A binder for Hcp, the tube protein of the bacterial type VI secretion system, faces a surface of strands and loops where oily side chains lie among polar and charged ones. It has to cover the oily patches while repaying the polar groups for the water it displaces. All structures and outcomes here are computational predictions, not measurements, so experiments may show different binding effects.

The target sequence: MAYQFYVSIKGTKQGMFRGESLREQYKDKIPGLRFAYEVKSPRDVASGLASGKHQHSFVAMTKQWGAATPQIFQACVTNELLPSVLFEFMHTSPEGVEEVYHTVKLTNASIAGIRQHIGDVDATAPAGQIDPNELETISFAFQTIEIENRTGKTAASDNWSAGRG

The starting binder, a helical protein of 79 residues: GAEELFARFMEFVQRLAEESDDPEVVQDAEHLLGIMRAMREEAGPEEKLEFLREAIERLMELYDEFRDELREFMRELNQ

This is the structural model for those sequences.
Amino acid sequence: MAYQFYVSIKGTKQGMFRGESLREQYKDKIPGLRFAYEVKSPRDVASGLASGKHQHSFVAMTKQWGAATPQIFQACVTNELLPSVLFEFMHTSPEGVEEVYHTVKLTNASIAGIRQHIGDVDATAPAGQIDPNELETISFAFQTIEIENRTGKTAASDNWSAGRG
Amino acid sequence: GAEELFARFMEFVQRLAEESDDPEVVQDAEHLLGIMRAMREEAGPEEKLEFLREAIERLMELYDEFRDELREFMRELNQ
Repeated sequence: MAYQFYVSIKGTKQGMFRGESLREQYKDKIPGLRFAYEVKSPRDVASGLASGKHQHSFVAMTKQWGAATPQIFQACVTNELLPSVLFEFMHTSPEGVEEVYHTVKLTNASIAGIRQHIGDVDATAPAGQIDPNELETISFAFQTIEIENRTGKTAASDNWSAGRG
Repeated sequence: GAEELFARFMEFVQRLAEESDDPEVVQDAEHLLGIMRAMREEAGPEEKLEFLREAIERLMELYDEFRDELREFMRELNQ
């Protein structure tokens, strides 16, 4: 199965987290199966206008258990500061070369939670897919998020602590 | 100093997460706690003070109801 993205995690205590990919090109990176992130601008019910400030969810990813799993566990239970968490999303170019077309980078992040699961996810999982049995969902808190789309040559960032004024 | 102010602000944020009935306040508090737990042991004094300034300013922009207490933190930070 071709993964949609790869993650690189750097911690202040453990350094670069171990790669889990069997592919030589990505041997030092962690393949990801799912990615979730949401930012909302709350709305006033009566007027429909924005009533508050935008909120950032944790960034969440799902992966198979692997070499980084004990490091992620230790980072969670020791509150290890993660100066960088980089998500790299791949596509295949017209020339047939896999390349990064989109990135999400978290700065000064931490692992807010880990949920490990064996078997199918709850009823919300897509039906009929081959699903690895040993999965974990990892939630990241972060100070800064940066999003770049290399195909469109656009970028944006936000800093939780500075807000977006 | 920086360590004492950081610890006191963290206690304030912990109370917001545990006691507020506003889910937006709880969500922001939990996000801040995630960052602060990691910074408490790994960040230097200057990084902690910079974080505090930015977090306090953001919360003051977001929530009028905490403005007076947040201004007290800001005064101490500027000393």

The model cannot place this binder reliably on Hcp. Each mutant is compared with the parent, the best design up to that point. Mutations are always in the binder, and the residues they touch are Hcp's.

What happens with E24H and Q27S in helix 2, plus A55Y in helix 3? None of the old residues has a dependable contact. The mutant ranks worse and is dropped. Its position is just as uncertain, so contacts offer no explanation.

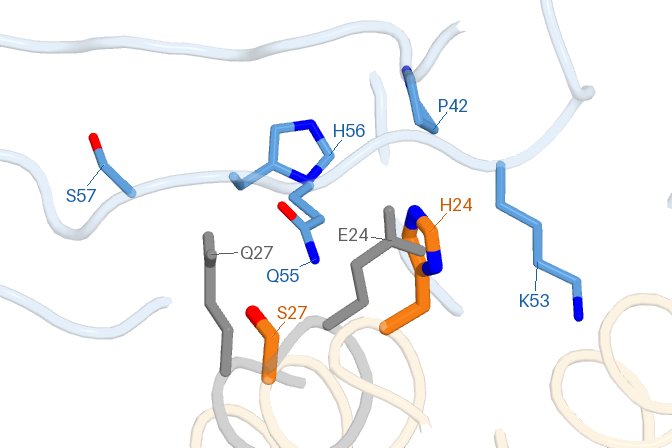
E24H and Q27S near Hcp's Q55, H56 and S57, with old side chains gray, new ones orange and target residues blue. In every panel, a dashed line is a polar contact in that particular model; a bond that most other predictions lack is treated as absent in the text.

How about H31I and R37H, which replace two helix 2 residues with no established partners? The pair is disfavored by the calculation. The binder still finds no definite seat, and the parent stays.

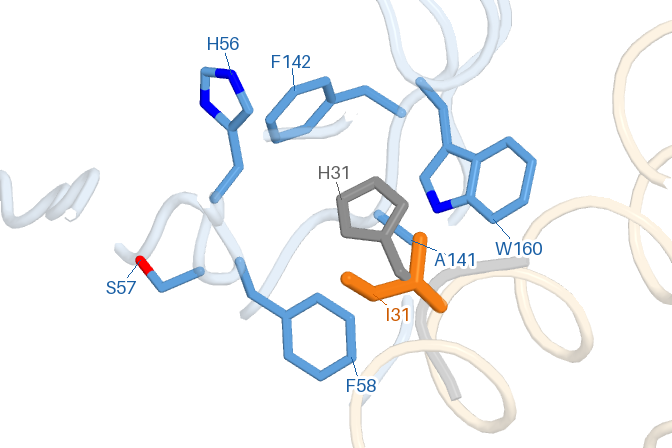
H31I near Hcp's F58, A141, F142 and W160.

Do R58D and L62M matter? Neither helix 3 residue has an assigned contact. The pair is predicted to be harmless, though no help, and is not kept. With the binder unplaced, this says little about either position.

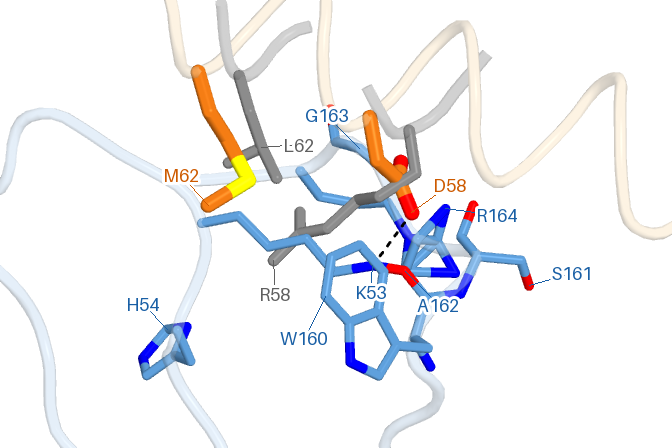
R58D and L62M near Hcp's K53, H54 and W160.

What if three glutamates, all without known partners, change through E24Y in helix 2, E42Q in the following loop and E54Q in helix 3? The mutant ranks better and becomes the parent. A definite interface now appears. Y24 rests against Hcp's P42 and Q55, hydrogen bonding to Q55 through its backbone. Q42 lies against K13, E80 and L81 and hydrogen bonds to T12 and the backbone of N79 and L81. Q54 bonds to Q143 and touches S161. Neutral amides both donate and accept hydrogen bonds, which may suit these polar sites, but the three mutations share the credit.

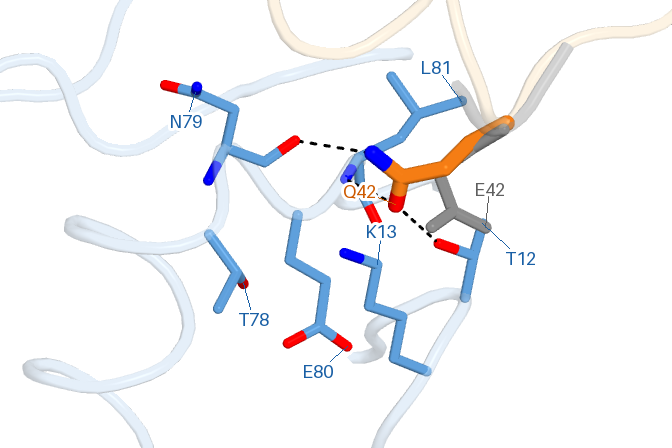
E42Q with Hcp's T12, K13, N79, E80 and L81.

What follows from H31N and Q42N? The binder's H31, in helix 2, sits among F58, A141, F142 and W160 and hydrogen bonds to the F142 backbone, while Q42 holds its loop contacts. This mutant is expected to be a far weaker binder, and it loses its defined placement. Asparagine probably lacks the surface of a ring at 31, the reach of glutamine at 42, or both.

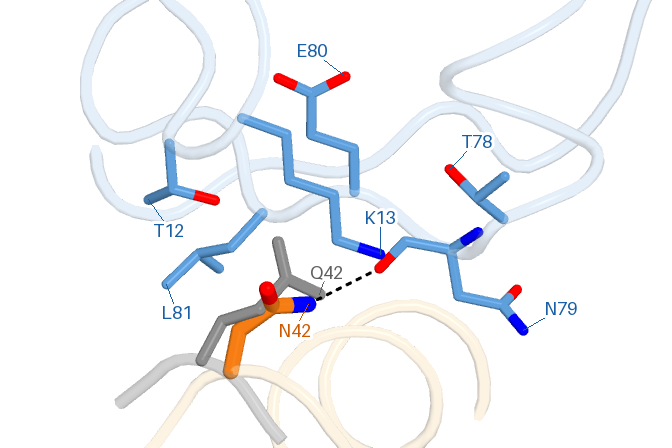
Q42N with Hcp's T12, N79, E80 and L81.

What about Q54M, A55I and E61N along helix 3? Q54 bonds to Q143, while A55 only grazes W160 and E61 only grazes R164. The trio is predicted to be very harmful, and no reliable complex emerges. Methionine cannot replace the amide's hydrogen bond, a plausible cause, though the other mutations may contribute.

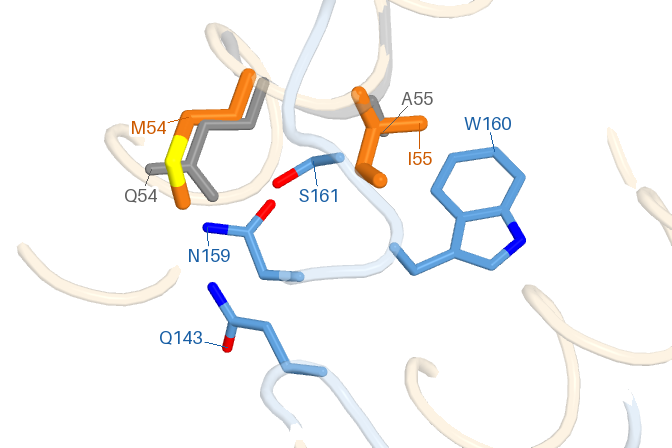
Q54M and A55I, overlaid on the parent's pose, near Hcp's Q143, W160 and S161.

What does G34V do in the middle of helix 2? The glycine makes a backbone hydrogen bond to S110. The mutation is expected to enhance affinity and is carried forward. Valine fits against the strand residues S110, A112 and A141. These side chains are small, so it probably fills a space that glycine leaves open.

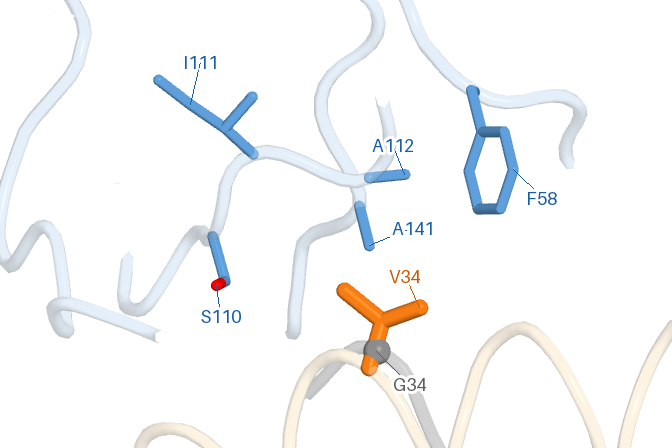
G34V with Hcp's S110, A112 and A141.

How do two arginines, L32R and E61R, fare? In this parent, L32 leans on W160 and E61 forms a salt bridge with R164. The calculation strongly disfavors the mutant. R32 still reaches W160, but R61 merely brushes G163, and the salt bridge is gone. Elsewhere, I35 gains A109, while D28 loses its bond to Q55, V34 leaves S110 and R37 leaves N79. Repulsion between R61 and Hcp's R164 may help shift the binder.

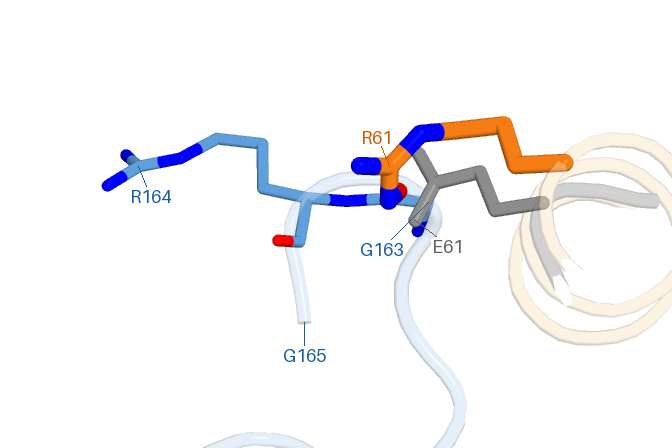
E61R with Hcp's G163, R164 and G165.

What is the effect of A38K, R58L and E61D? A38 touches L81, R58 lies along W160 and bonds to the backbone of H54 and W160, and E61 pairs with R164. Together the mutations are expected to reduce affinity sharply, and the placement becomes uncertain. Any could be responsible: lysine may crowd L81, leucine cannot make arginine's hydrogen bonds, and aspartate keeps the charge with less reach.

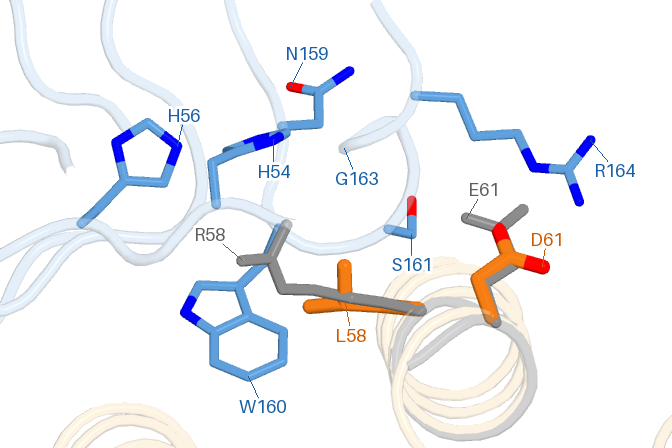
R58L and E61D, overlaid on the parent's pose, near Hcp's H54, W160 and R164.

Does R37K make a difference? The arginine, in helix 2, rests against N79. The mutant ranks about level with the parent, which is retained. Lysine touches N79 too, and E61 picks up a salt bridge with K53. Either long, basic side chain seems adequate here.

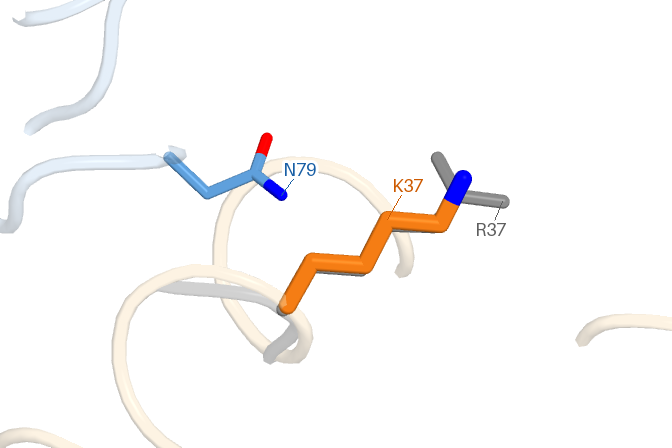
R37K beside Hcp's N79.

What comes of I35M with L70A? I35 contacts F142, whereas L70, in helix 4, has no lasting contact with Hcp. The pair is predicted to be helpful and enters the parent. M35 spreads over A109, A141 and F142, while Q54 gains A162 and L62 gains G52. The flexible, unbranched methionine probably follows the strand surface more closely. A70 stays clear of the target, but an indirect contribution cannot be excluded.

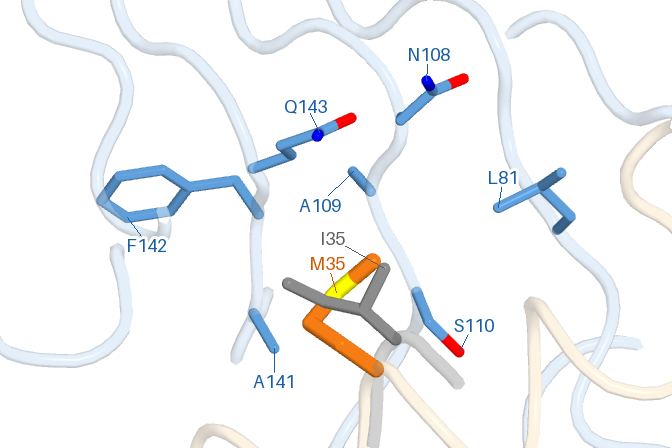
I35M with Hcp's A109, A141 and F142.

How do Q27H and F51Y compare with the residues they replace? Q27 skims Q55, H56 and S57, and F51, in helix 3, lies against Q143 and S161. The calculation favors this mutant, making it the parent. H27 settles against Q55 and S57 and hydrogen bonds to the H56 backbone, and D28 now touches W160. Y51 keeps the same partners. The firmer fit at 27 is the likelier cause, though neither mutation is tested alone.

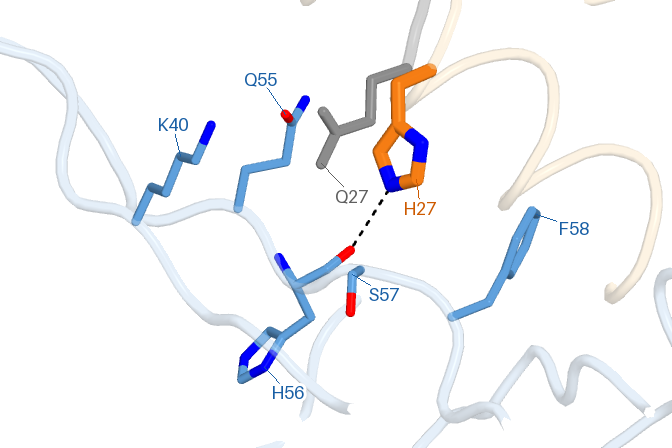
Q27H with Hcp's Q55, H56 and S57.

What does H31Y change? The histidine touches F58, A141, F142 and W160 and bonds to the F142 backbone. The mutant is expected to be a weaker binder and is set aside. Tyrosine keeps all those contacts, and H27 gains F58, but M35 loses A109, and Q54 loses both A162 and its bond to Q143. The larger ring may fit only by nudging the rest of the interface out of place.

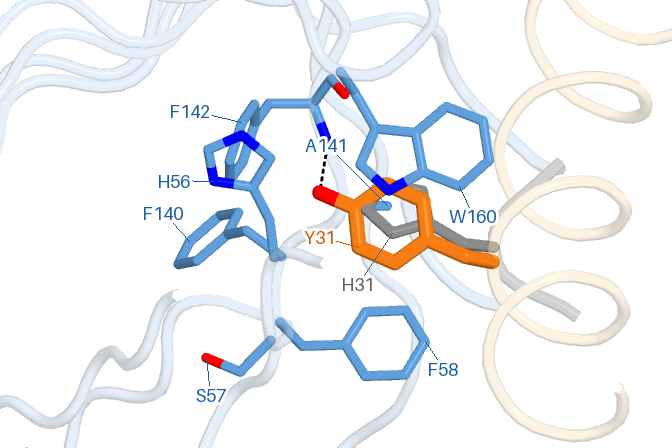
H31Y with Hcp's F58, A141, F142 and W160.

And H27S, H31V and M35L, on successive turns of helix 2? H27 holds the Q55 to S57 loop, H31 occupies the aromatic patch, and M35 covers N108, A109, A141 and F142. The mutant ranks far worse, with no trustworthy placement. Every replacement has less reach, and both histidines' hydrogen bonds are at stake, so the blame cannot be divided.

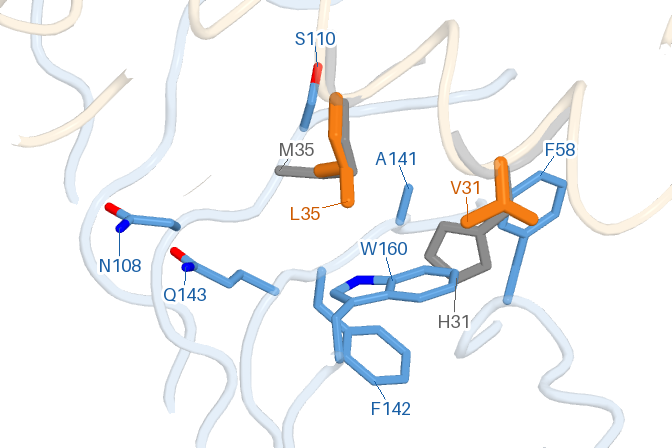
M35L and H31V near Hcp's F58, A141, F142 and W160.

Where do H27N and L62H lead? H27 bonds to the H56 backbone, and L62 lies against G52 and K53. The pair is predicted to be harmful. N27 only skirts Q55 and H56, H62 keeps just K53, and E61 loses G163 and its bond to the R164 backbone. M39 gains N108 and Y63 bonds to Q55, but these apparently do not make up for the looser hold on the loops.

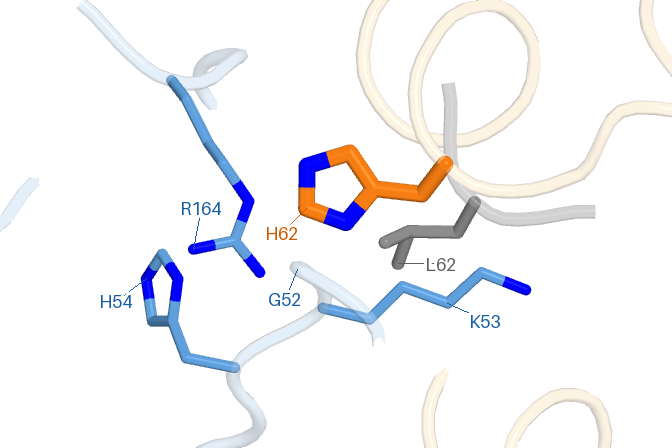
L62H with Hcp's G52, K53 and H54.

What do Q42T and E47Y bring? Q42 bonds to T12 and the backbone of N79 and L81, while E47, in helix 3, bonds to N108. The mutations are expected to reduce affinity. Y47 preserves its bond and lies against N108, as M39 now does. T42 touches T12 and L81 without hydrogen bonding, which suggests that threonine is too short.

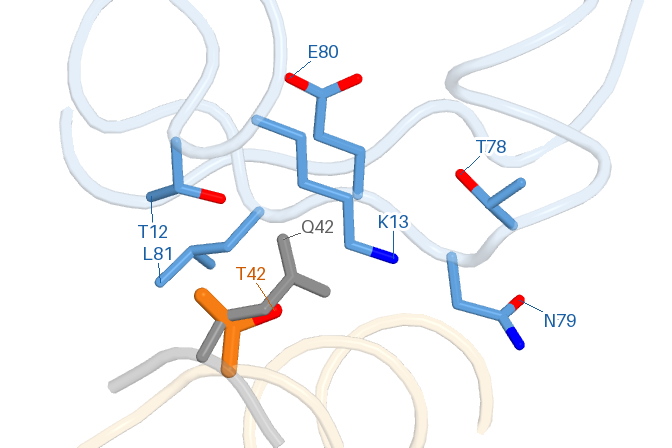
Q42T with Hcp's T12, N79, E80 and L81.

What happens when L32E accompanies R58Y? L32 leans on W160, and R58 touches W160 and S161 while bonding to the backbone of H54 and W160. The mutant is disfavored by the calculation. E32 bonds to S161 and Y58 touches K53 and S161, but both leave W160. H27 gains that tryptophan, while D28 loses it, H31 loses F142 and V34 loses S110. Uncovering W160 and giving up arginine's backbone bonds probably both cost something.

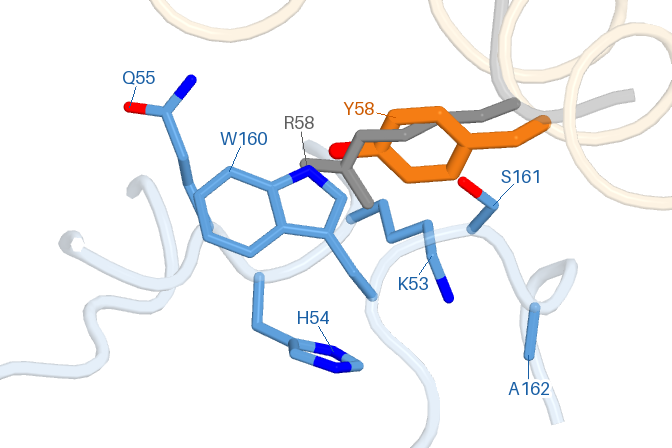
R58Y with Hcp's K53, H54, W160 and S161.

How do the rings introduced by M35F and Q42H fare? M35 lies across the strands near F142, and Q42 joins T12 to the N79 to L81 loop. The pair is predicted to be very harmful, and the model can no longer seat the binder. Rigid rings may be unable to follow the paths of these flexible side chains, though either mutation could dominate.

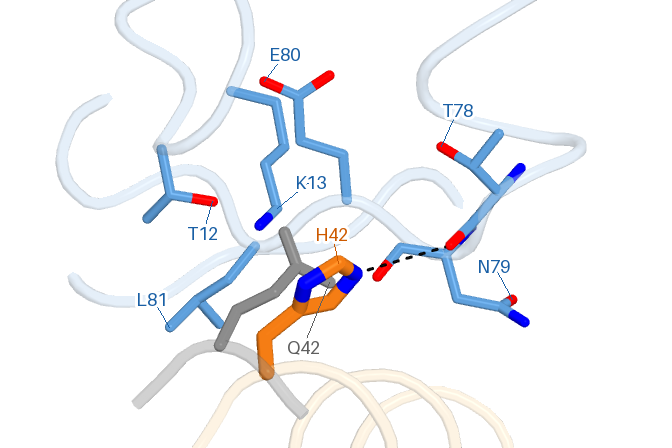
Q42H with Hcp's T12, N79, E80 and L81.

The best design overall is the parent carrying E24Y, Q27H, G34V, I35M, E42Q, F51Y, E54Q and L70A. It ranks far better than the start, and its predicted interface is well defined.

Its sequence: GAEELFARFMEFVQRLAEESDDPYVVHDAEHLLVMMRAMREQAGPEEKLEYLRQAIERLMELYDEFRDEAREFMRELNQ

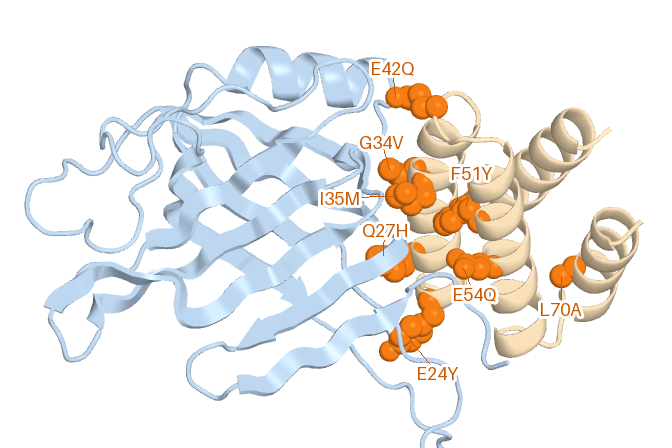
The final complex, with Hcp pale blue, the binder pale orange and side chains that differ from the start as orange spheres.

For this target, the predictions favor a helix 2 closely fitted to Hcp's strands and aromatic patch. That means histidine at binder position 31 against F58, F142 and W160, valine at 34 over the small strand residues, methionine at 35, and leucine at 32 on W160. Around this core they favor polar groups that reach the target's backbone: the binder's H27 to H56, Q42 to N79 and L81, R58 to H54 and W160, and E61 to R164. The binder's Y24 and D28 engage Hcp's Q55, and its Q54 bonds to Q143, N159 and S161. Position 37 accepts arginine or lysine.

The calculations argue against tyrosine or smaller residues at 31, shorter or ring-shaped replacements for the binder's Q42, charge at 32, removal of arginine at 58, and positive charge at 61 facing Hcp's R164. Only G34V, R37K and H31Y are tested alone, so the other preferences are inferences from combined mutations and modelled contacts.